Fitting a nanobody to an HPr domain

The surface our binder covers has two parts: a largely hydrophobic helical patch and, beside it, a stretch of strands where valines sit among aspartates. It belongs to our target, an HPr domain-containing protein from Eubacteriales.

Here is the target: MKTVTIKFGSVDNATSFVKAIEDFESHFDLIYGQYVVDAKSLLGVMTMDIRNKVDLRIMERENEMPTIMKAISPYIAA

And here is the starting nanobody: QVQLQESGGGLVQPGGSLRLSCAASGFTFSEYNMYWVRQAPGEGREWVSVINWDTGITYYADSVKGRFTIARDNVKNTLYLLMDSLKSDDTAVYYCAALKLIPGRRNGIEHWGQGTQVTVSS

The two are predicted to dock like this:
């Protein structure tokens, strides 16, 4: 299980992020404060204040982590 | 006994307008983020708009920005989508959806309506 901090910054980026991860077998949670949502969830992702950083928790399956990290790299916060 | 019931769909010419309504019952409407999501034939669901439960902040997909307006009435427990300058690409079934986030509960509580058809055709 790996956690990275990400930021969308725009509605288009949030949509692109969901599309980038939706086909992985791995599970993804977005965590902000006390709330947890499935990062593949259309409604859950759009509940966030997209200007803020959020934590992505990755529960790897099928040895996908290298490919996942490449796919999400545009969203990783500094 | 939770219900989200959409209405106001129909056939409209390009450039026309429609107002969709979504009547909510069986849950505390004012505590939920509210959404419009649409699905064209043979395609996946496309997020259209959201209105936040506590701040009232709205977001729109780029494809509808400037043409559609989401609004809610917490007294009448009703969500609206005002659709102007309609195009053929807006043809879809439009769904009303609700989400309440709950600390410690993954994905919170989510409700969906049955959808209303909007057809934009000359």
């Amino acid at each position: 299980m790996k956690t990275v901090t990400i930021k969308f910054g725009s509605v288009d980026n949030a949509t692109s992020f969901v599309k980038a991860i939706e086909d992985f077998e791995s599970h993804f949670d977005l965590i902000y404060g006390q709330y947890v949502v499935d990062a593949k969830s259309l409604l859950g992702v759009m509940t966030m204040d997209i200007r803020n950083k959020v934590d992505l928790r990755i529960m790897e399956r099928e040895n996908e982590m290298p490919t996942i990290m490449k796919a999400i790299s545009p969203y990783i916060a500094a | 006994q939770v219900q989200l019931q959409e209405s106001g769909g129909g056939l409209v010419q390009p450039g026309g307008s429609l107002r969709l309504s979504c009547a909510a019952s069986g849950f505390t409407f004012s505590e939920y983020n509210m959404y419009w999501v649409r699905q064209a034939p043979g395609e996946g669901r496309e997020w259209v708009s959201v209105i936040n439960w506590d701040t009232g902040i709205t977001y729109y997909a780029d494809s509808v920005k400037g043409r559609f307006t989401i609004a809610r009435d917490n007294v009448k427990n009703t969500l609206y989508l005002l659709m102007d300058s309609l195009k053929s690409d807006d043809t879809a079934v439009y769904y009303c959806a609700a989400l309440k986030l709950i600390p410690g509960r993954r994905n919170g509580i989510e409700h969906w309506g049955q959808g209303t058809q909007v057809t934009v055709s000359s």

Every structure and change in binding that follows is computed, not measured. Numbering runs sequentially along each chain, with no antibody scheme. Mutations are always in the binder, and they carry forward only when a variant beats the baseline, our best design so far.

At the start, the binder's Tyr35 hydrogen-bonds to the backbone of target Leu43, while framework Trp47 and Trp112 cover the helical patch. CDR3 reaches across to the strands, where its Arg106 forms salt bridges with target Asp29 and Asp38.

We begin with N52Q/N107Y/E110V, and predicted affinity rises sharply. In CDR2, Asn52 only grazes target Thr47, whereas Gln52 hydrogen-bonds to the backbone of Met46, Thr47 and Met48, plausibly thanks to its extra reach. In CDR3, Tyr107 trades backbone hydrogen bonds for packing against target Asp38, and Val110 lets go of Leu43. The mutations share the credit, and this becomes our baseline.

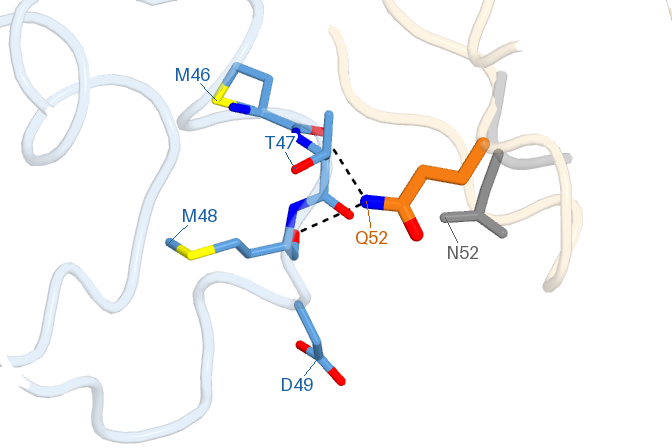
N52Q beside target Met46, Thr47 and Met48, with the old side chain gray, the new one orange and target residues blue. These views use one predicted model apiece and draw its polar contacts as dashes; the text follows the consensus of the predictions, so the two can differ.

Next, I102P/I109N in CDR3 makes the modelled binder bind better. Position 102 brushes target Tyr35 either way, and 109 has no lasting contact, so direct contacts don't explain it. Perhaps proline steadies the loop. Elsewhere, binder Tyr107 gains a hydrogen bond to target Asp29, though binder Tyr59 loses hydrogen bonds. Both mutations join the baseline.

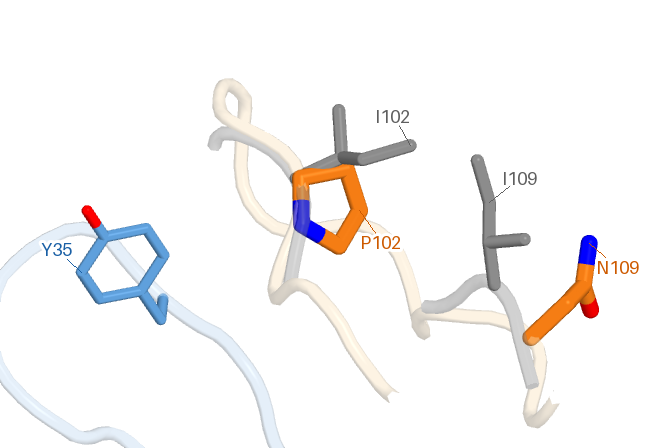
I102P/I109N with target Tyr35.

Swapped into that baseline, G104S/Y107R/V110E severely impairs predicted binding. Tyr107 lies across target Asp29, Val36, Val37 and Asp38; arginine, despite its complementary charge, hardly reaches Asp38. Glu110 gains a hydrogen bond to target Ser41, but the binder shifts, and its Gln52 loses the bond to target Met46.

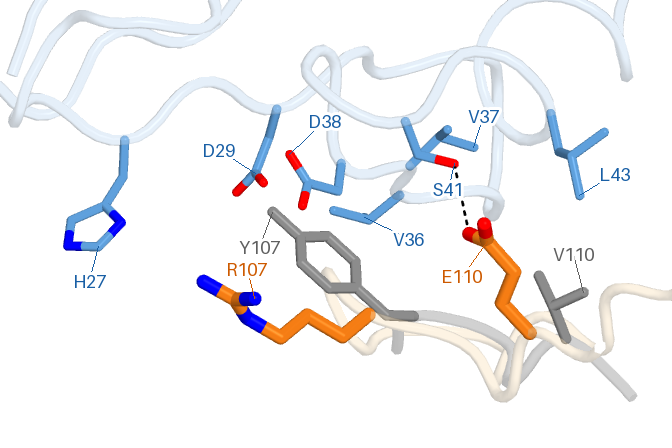
Y107R/V110E with target Asp29, Asp38, Ser41 and Leu43.

N33R/L101W/G104E seems, in the prediction, very unfavorable to binding. In the baseline, Asn33 of CDR1 and Leu101 of CDR3 both meet target Thr47. Larger residues may crowd that spot, but the variant cannot be placed reliably, so its contacts are unknown.

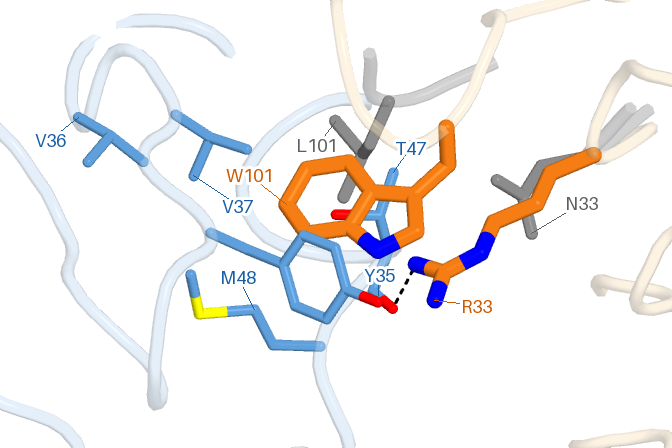
L101W/N33R with target Tyr35, Val37 and Thr47.

With Y35L/R105H, affinity is expected to fall steeply. Leucine in CDR1 still touches target Leu43, but it has no hydroxyl, and the hydrogen bond to that backbone disappears. His105 also gives up most of arginine's contact with target Val36. Either loss could matter.

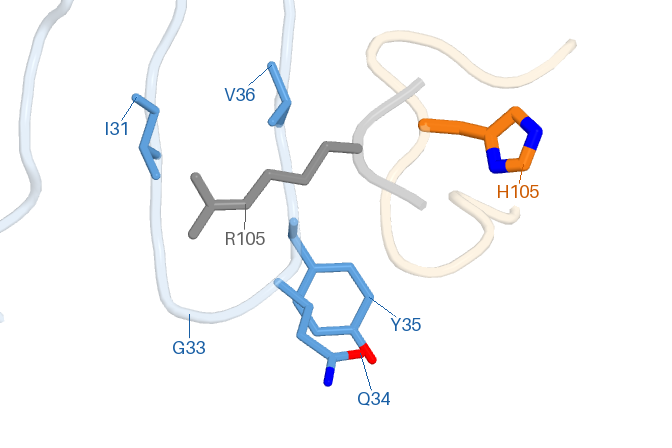
R105H with target Gln34, Tyr35 and Val36.

Y59P/R105L/R106S makes the nanobody bind far worse in the model. Tyr59 in CDR2 spans target Val11, Met46 and Ile50, a hydrophobic surface suited to a broad ring. Proline only skims Val11. In CDR3, Leu105 loosens the contact with target Val36, and position 106 stays marginal.

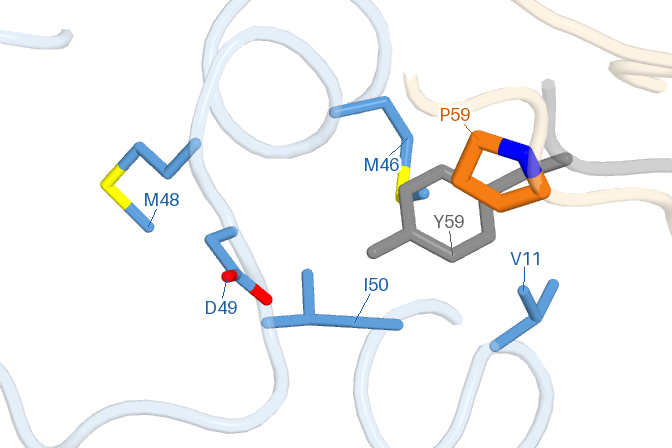
Y59P with target Val11, Met46 and Ile50.

Put into the baseline, Y59H/R105S greatly weakens predicted binding. Histidine offers that hydrophobic surface a smaller, more polar ring, and serine may be too short for target Val36. This is inference, since no dependable complex emerges.

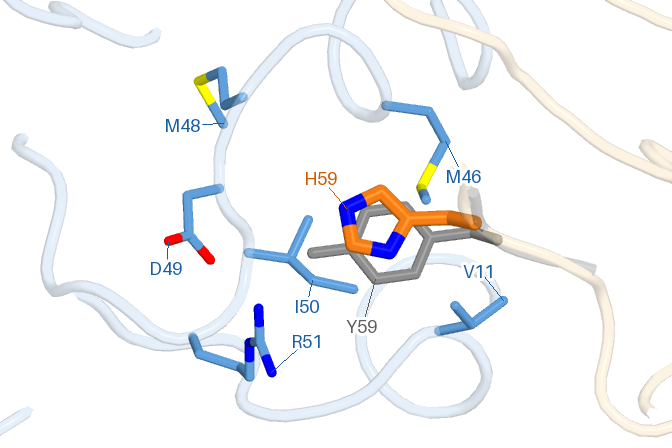
Y59H with target Val11, Met46 and Ile50.

Y59L/P102W/Y107L appears strongly unfavorable to computed binding. Leu59 keeps target Val11 but releases Met46 and Ile50. Leu107 makes a backbone hydrogen bond with target Val36, yet its side chain cannot replace tyrosine's bond to Asp29. Trp102, for all its size, hardly meets target Tyr35.

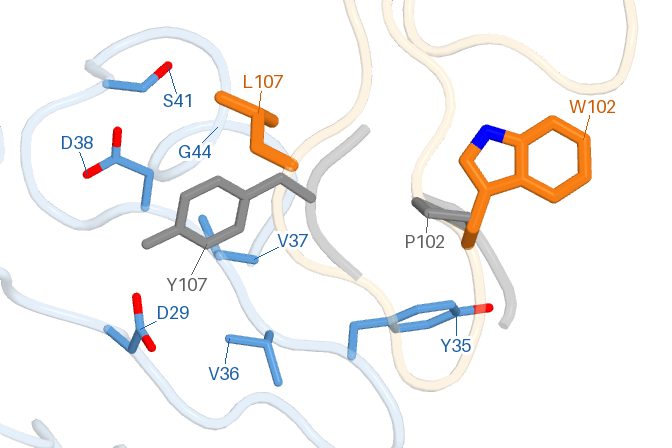
Y107L/P102W with target Asp29, Tyr35 and Val36.

Given L101I/P103Y/R106W, we expect affinity to drop a long way. Ile101 keeps leucine's partners, Tyr103 adds a hydrogen bond to target Gln34, and Trp106 stays peripheral, so the local contacts don't explain the drop. The cost may lie elsewhere: binder Leu99 and Tyr107 lose their packing against target Thr47 and Asp29, respectively.

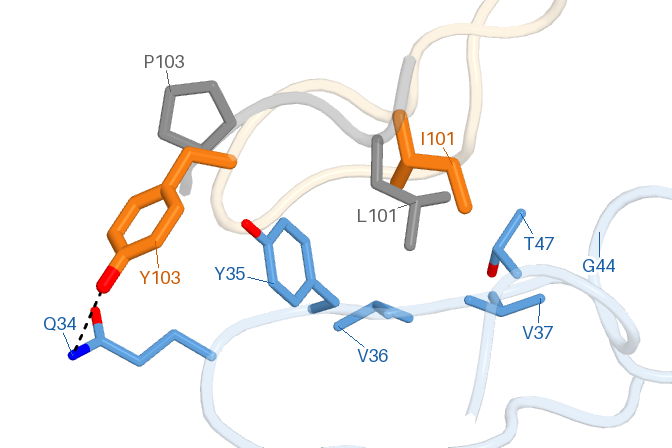
L101I/P103Y with target Gln34, Tyr35, Val37 and Thr47.

Q52V/R105W/V110L yields a much poorer predicted binder. Val52 rests against target Thr47, but without an amide it cannot make glutamine's hydrogen bonds to the backbone. Trp105 and Leu110 also slip away from target Val36 and Leu43, so several contacts suffer together.

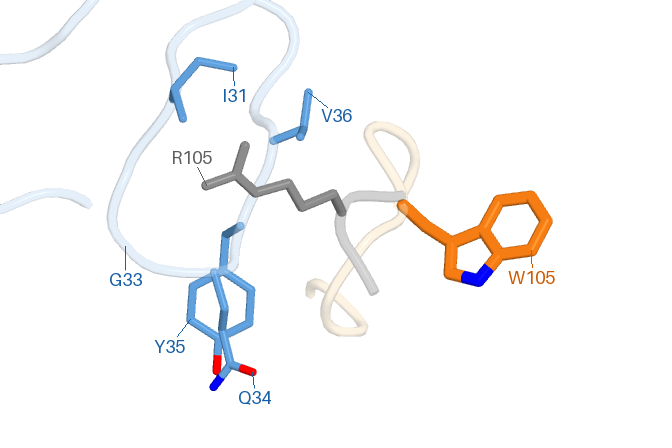
R105W with target Gln34, Tyr35 and Val36.

Introduced into the baseline, A97M/R105T badly impairs modelled binding. At the base of CDR3, Met97 reaches target Leu43 more fully than alanine does. But Thr105 nearly loses target Val36, and binder Val50, Leu99 and Leu101 all shed contacts. Filling one gap may unsettle the surrounding fit.

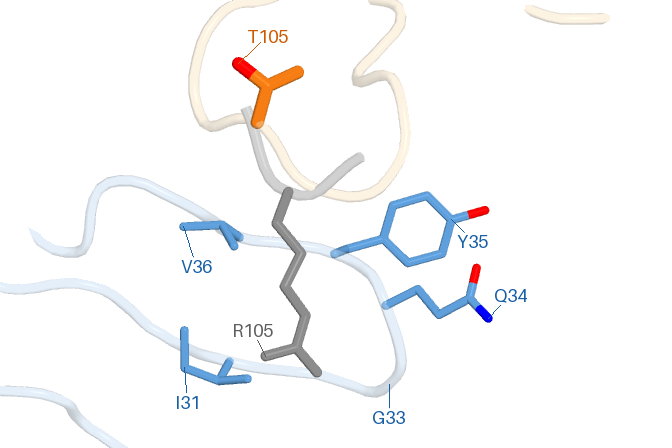
R105T with target Gln34, Tyr35 and Val36.

Y59W/G104D/Y107T looks highly unfavorable to predicted binding, and no trustworthy arrangement is found. Tryptophan may fit poorly between target Val11, Met46 and Ile50, while threonine seems too short to span the strands as Tyr107 does.

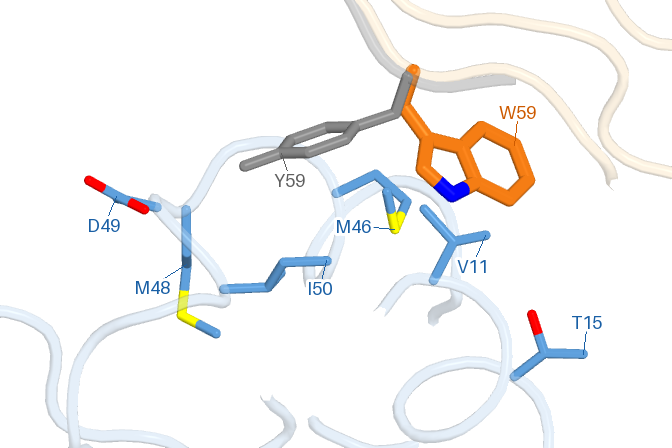
Y59W, laid onto the earlier design's pose, with target Val11, Met46 and Ile50.

In the event of Q52R/Y107S/V110W, computed affinity plunges. The variant replaces both the amide that bonds to the target backbone around Thr47 and the tyrosine that bonds to target Asp29, and adds bulk near target Leu43. Its placement is too uncertain to say which matters.

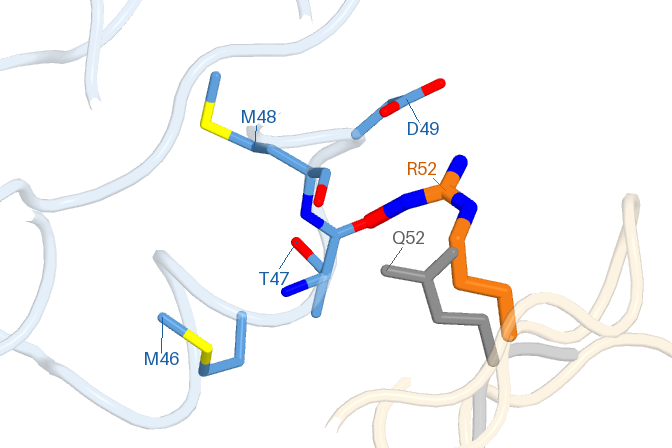
Q52R with target Met46, Thr47 and Met48.

V50Y/L101F/V110I is predicted to make the nanobody bind much worse. In the baseline, Val50 sits against target Met46, Leu101 against Tyr35, Val37 and Thr47, and Val110 against Leu43. Every replacement is larger, which suggests overpacking, though we have no reliable structure to check.

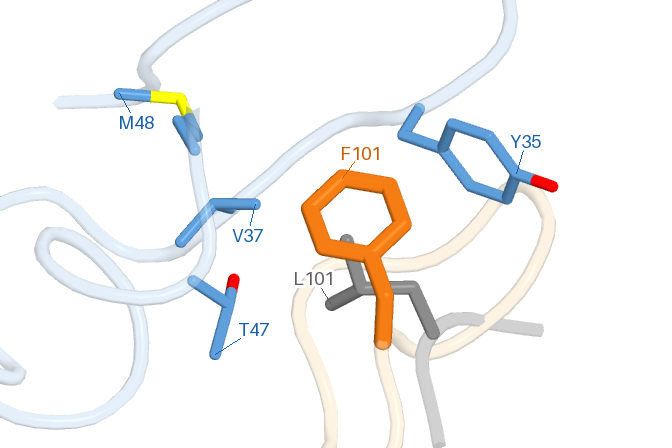
L101F with target Tyr35, Val37 and Thr47.

Swapped into the baseline, Q52N/P102I sharply reduces predicted binding. Both mutations restore starting residues. Asn52 bonds to the backbone of target Thr47 but misses Met46 and Met48, supporting the idea that length matters. Ile102 stays at the fringe, while binder Tyr107 loses its bond to target Asp29, consistent with proline shaping the loop.

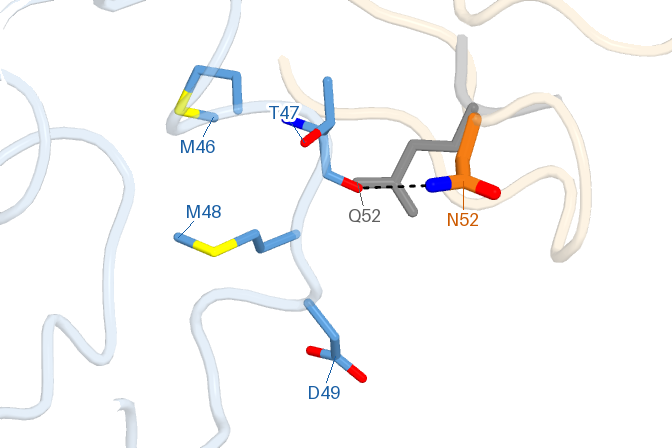
Q52N with target Met46, Thr47 and Met48.

N33R/Y59S seems deeply unfavorable to modelled binding. Serine removes the ring covering target Val11, Met46 and Ile50, and arginine brings length and charge to where Asn33 meets target Thr47. Both are plausible causes, but the new contacts remain unresolved.

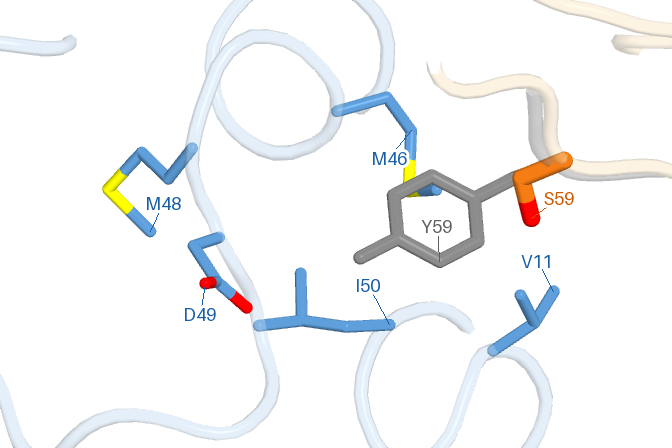
Y59S, laid onto the earlier design's pose, with target Val11, Met46 and Ile50.

With N33Y/Y59D/G104E, affinity is expected to decrease greatly. No convincing complex results, so we reason from chemistry: Asp59 would bring a charge to a hydrophobic surface, and Tyr33 might crowd target Thr47.

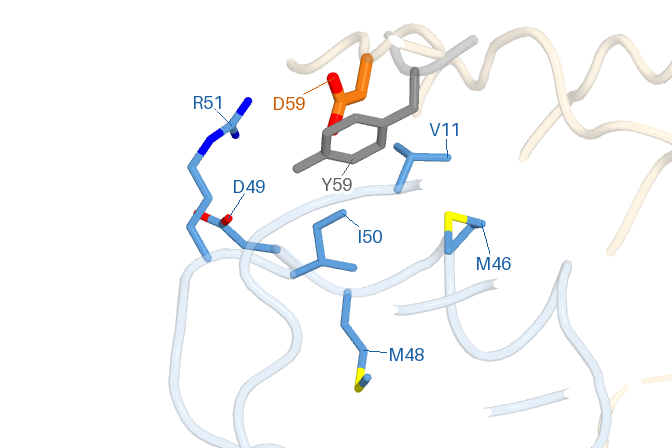
Y59D with target Val11, Met46, Asp49 and Ile50.

G104H/R105F/Y107H leaves the binder far weaker in the prediction. Phe105 preserves the contact with target Val36, and His104 finds no steady partner. His107 keeps only target Asp38, losing Asp29, Val36 and Val37, which makes it the likeliest cause.

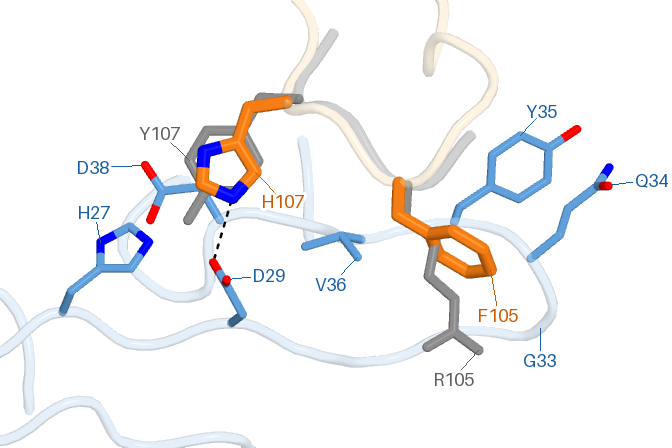
Y107H/R105F with target Asp29, Val36 and Asp38.

Placed in the baseline, Y35R/I57A heavily impairs computed binding and leaves the binder's position uncertain. Ile57 in CDR2 only brushes target Arg51, so suspicion falls on Arg35, which would set a charge against hydrophobic target Leu43.

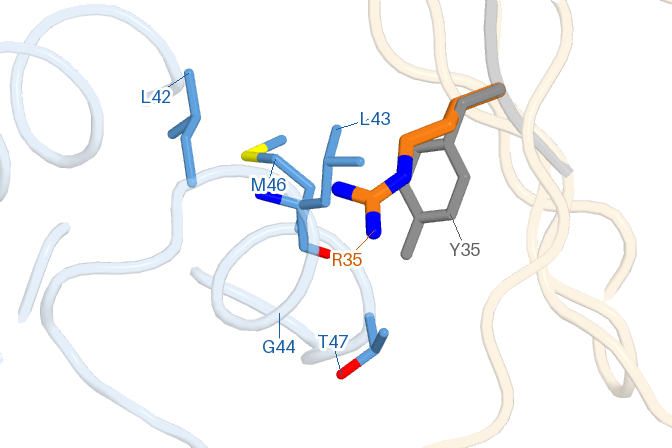
Y35R, laid onto the earlier design's pose, with target Leu42, Leu43 and Met46.

The best design overall therefore carries N52Q/I102P/N107Y/I109N/E110V. Its interface is modelled with confidence, and it is predicted to bind far better than the start.

Here is its sequence: QVQLQESGGGLVQPGGSLRLSCAASGFTFSEYNMYWVRQAPGEGREWVSVIQWDTGITYYADSVKGRFTIARDNVKNTLYLLMDSLKSDDTAVYYCAALKLPPGRRYGNVHWGQGTQVTVSS

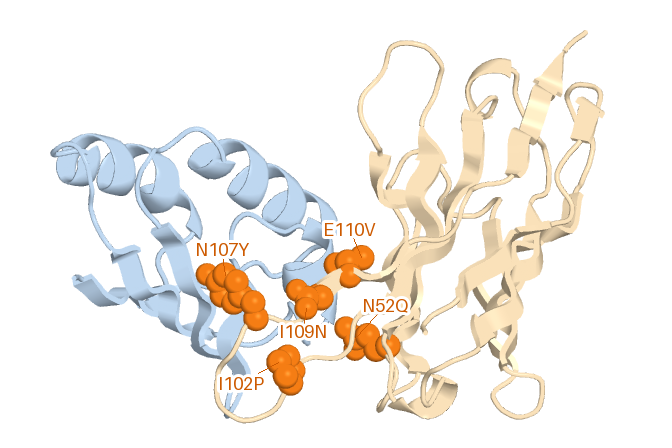
The whole final complex, with the target pale blue, the binder pale orange and side chains that differ from the start as orange spheres.

So what does this target want? No mutation is tested alone, so each preference is an inference. Over the helical patch, the predictions favor aromatic cover from binder Tyr35, Trp47, Tyr59 and Trp112, with modest aliphatic side chains at 50, 99, 101 and 110 and a small Asn33. They also favor polar groups that reach the target's backbone: the hydroxyl of binder Tyr35 and the amide of Gln52. Along the strands, they favor Tyr107 bonding to target Asp29, Arg105 lying against target Val36, and a loop containing Pro102 and Asn109.

The predictions argue against replacing the binder's tyrosines at 35, 59 and 107, shortening Gln52 or removing its amide, and adding bulk at 33, 50 or 101. And they warn against trading these central contacts for new ones at the rim around target Gln34.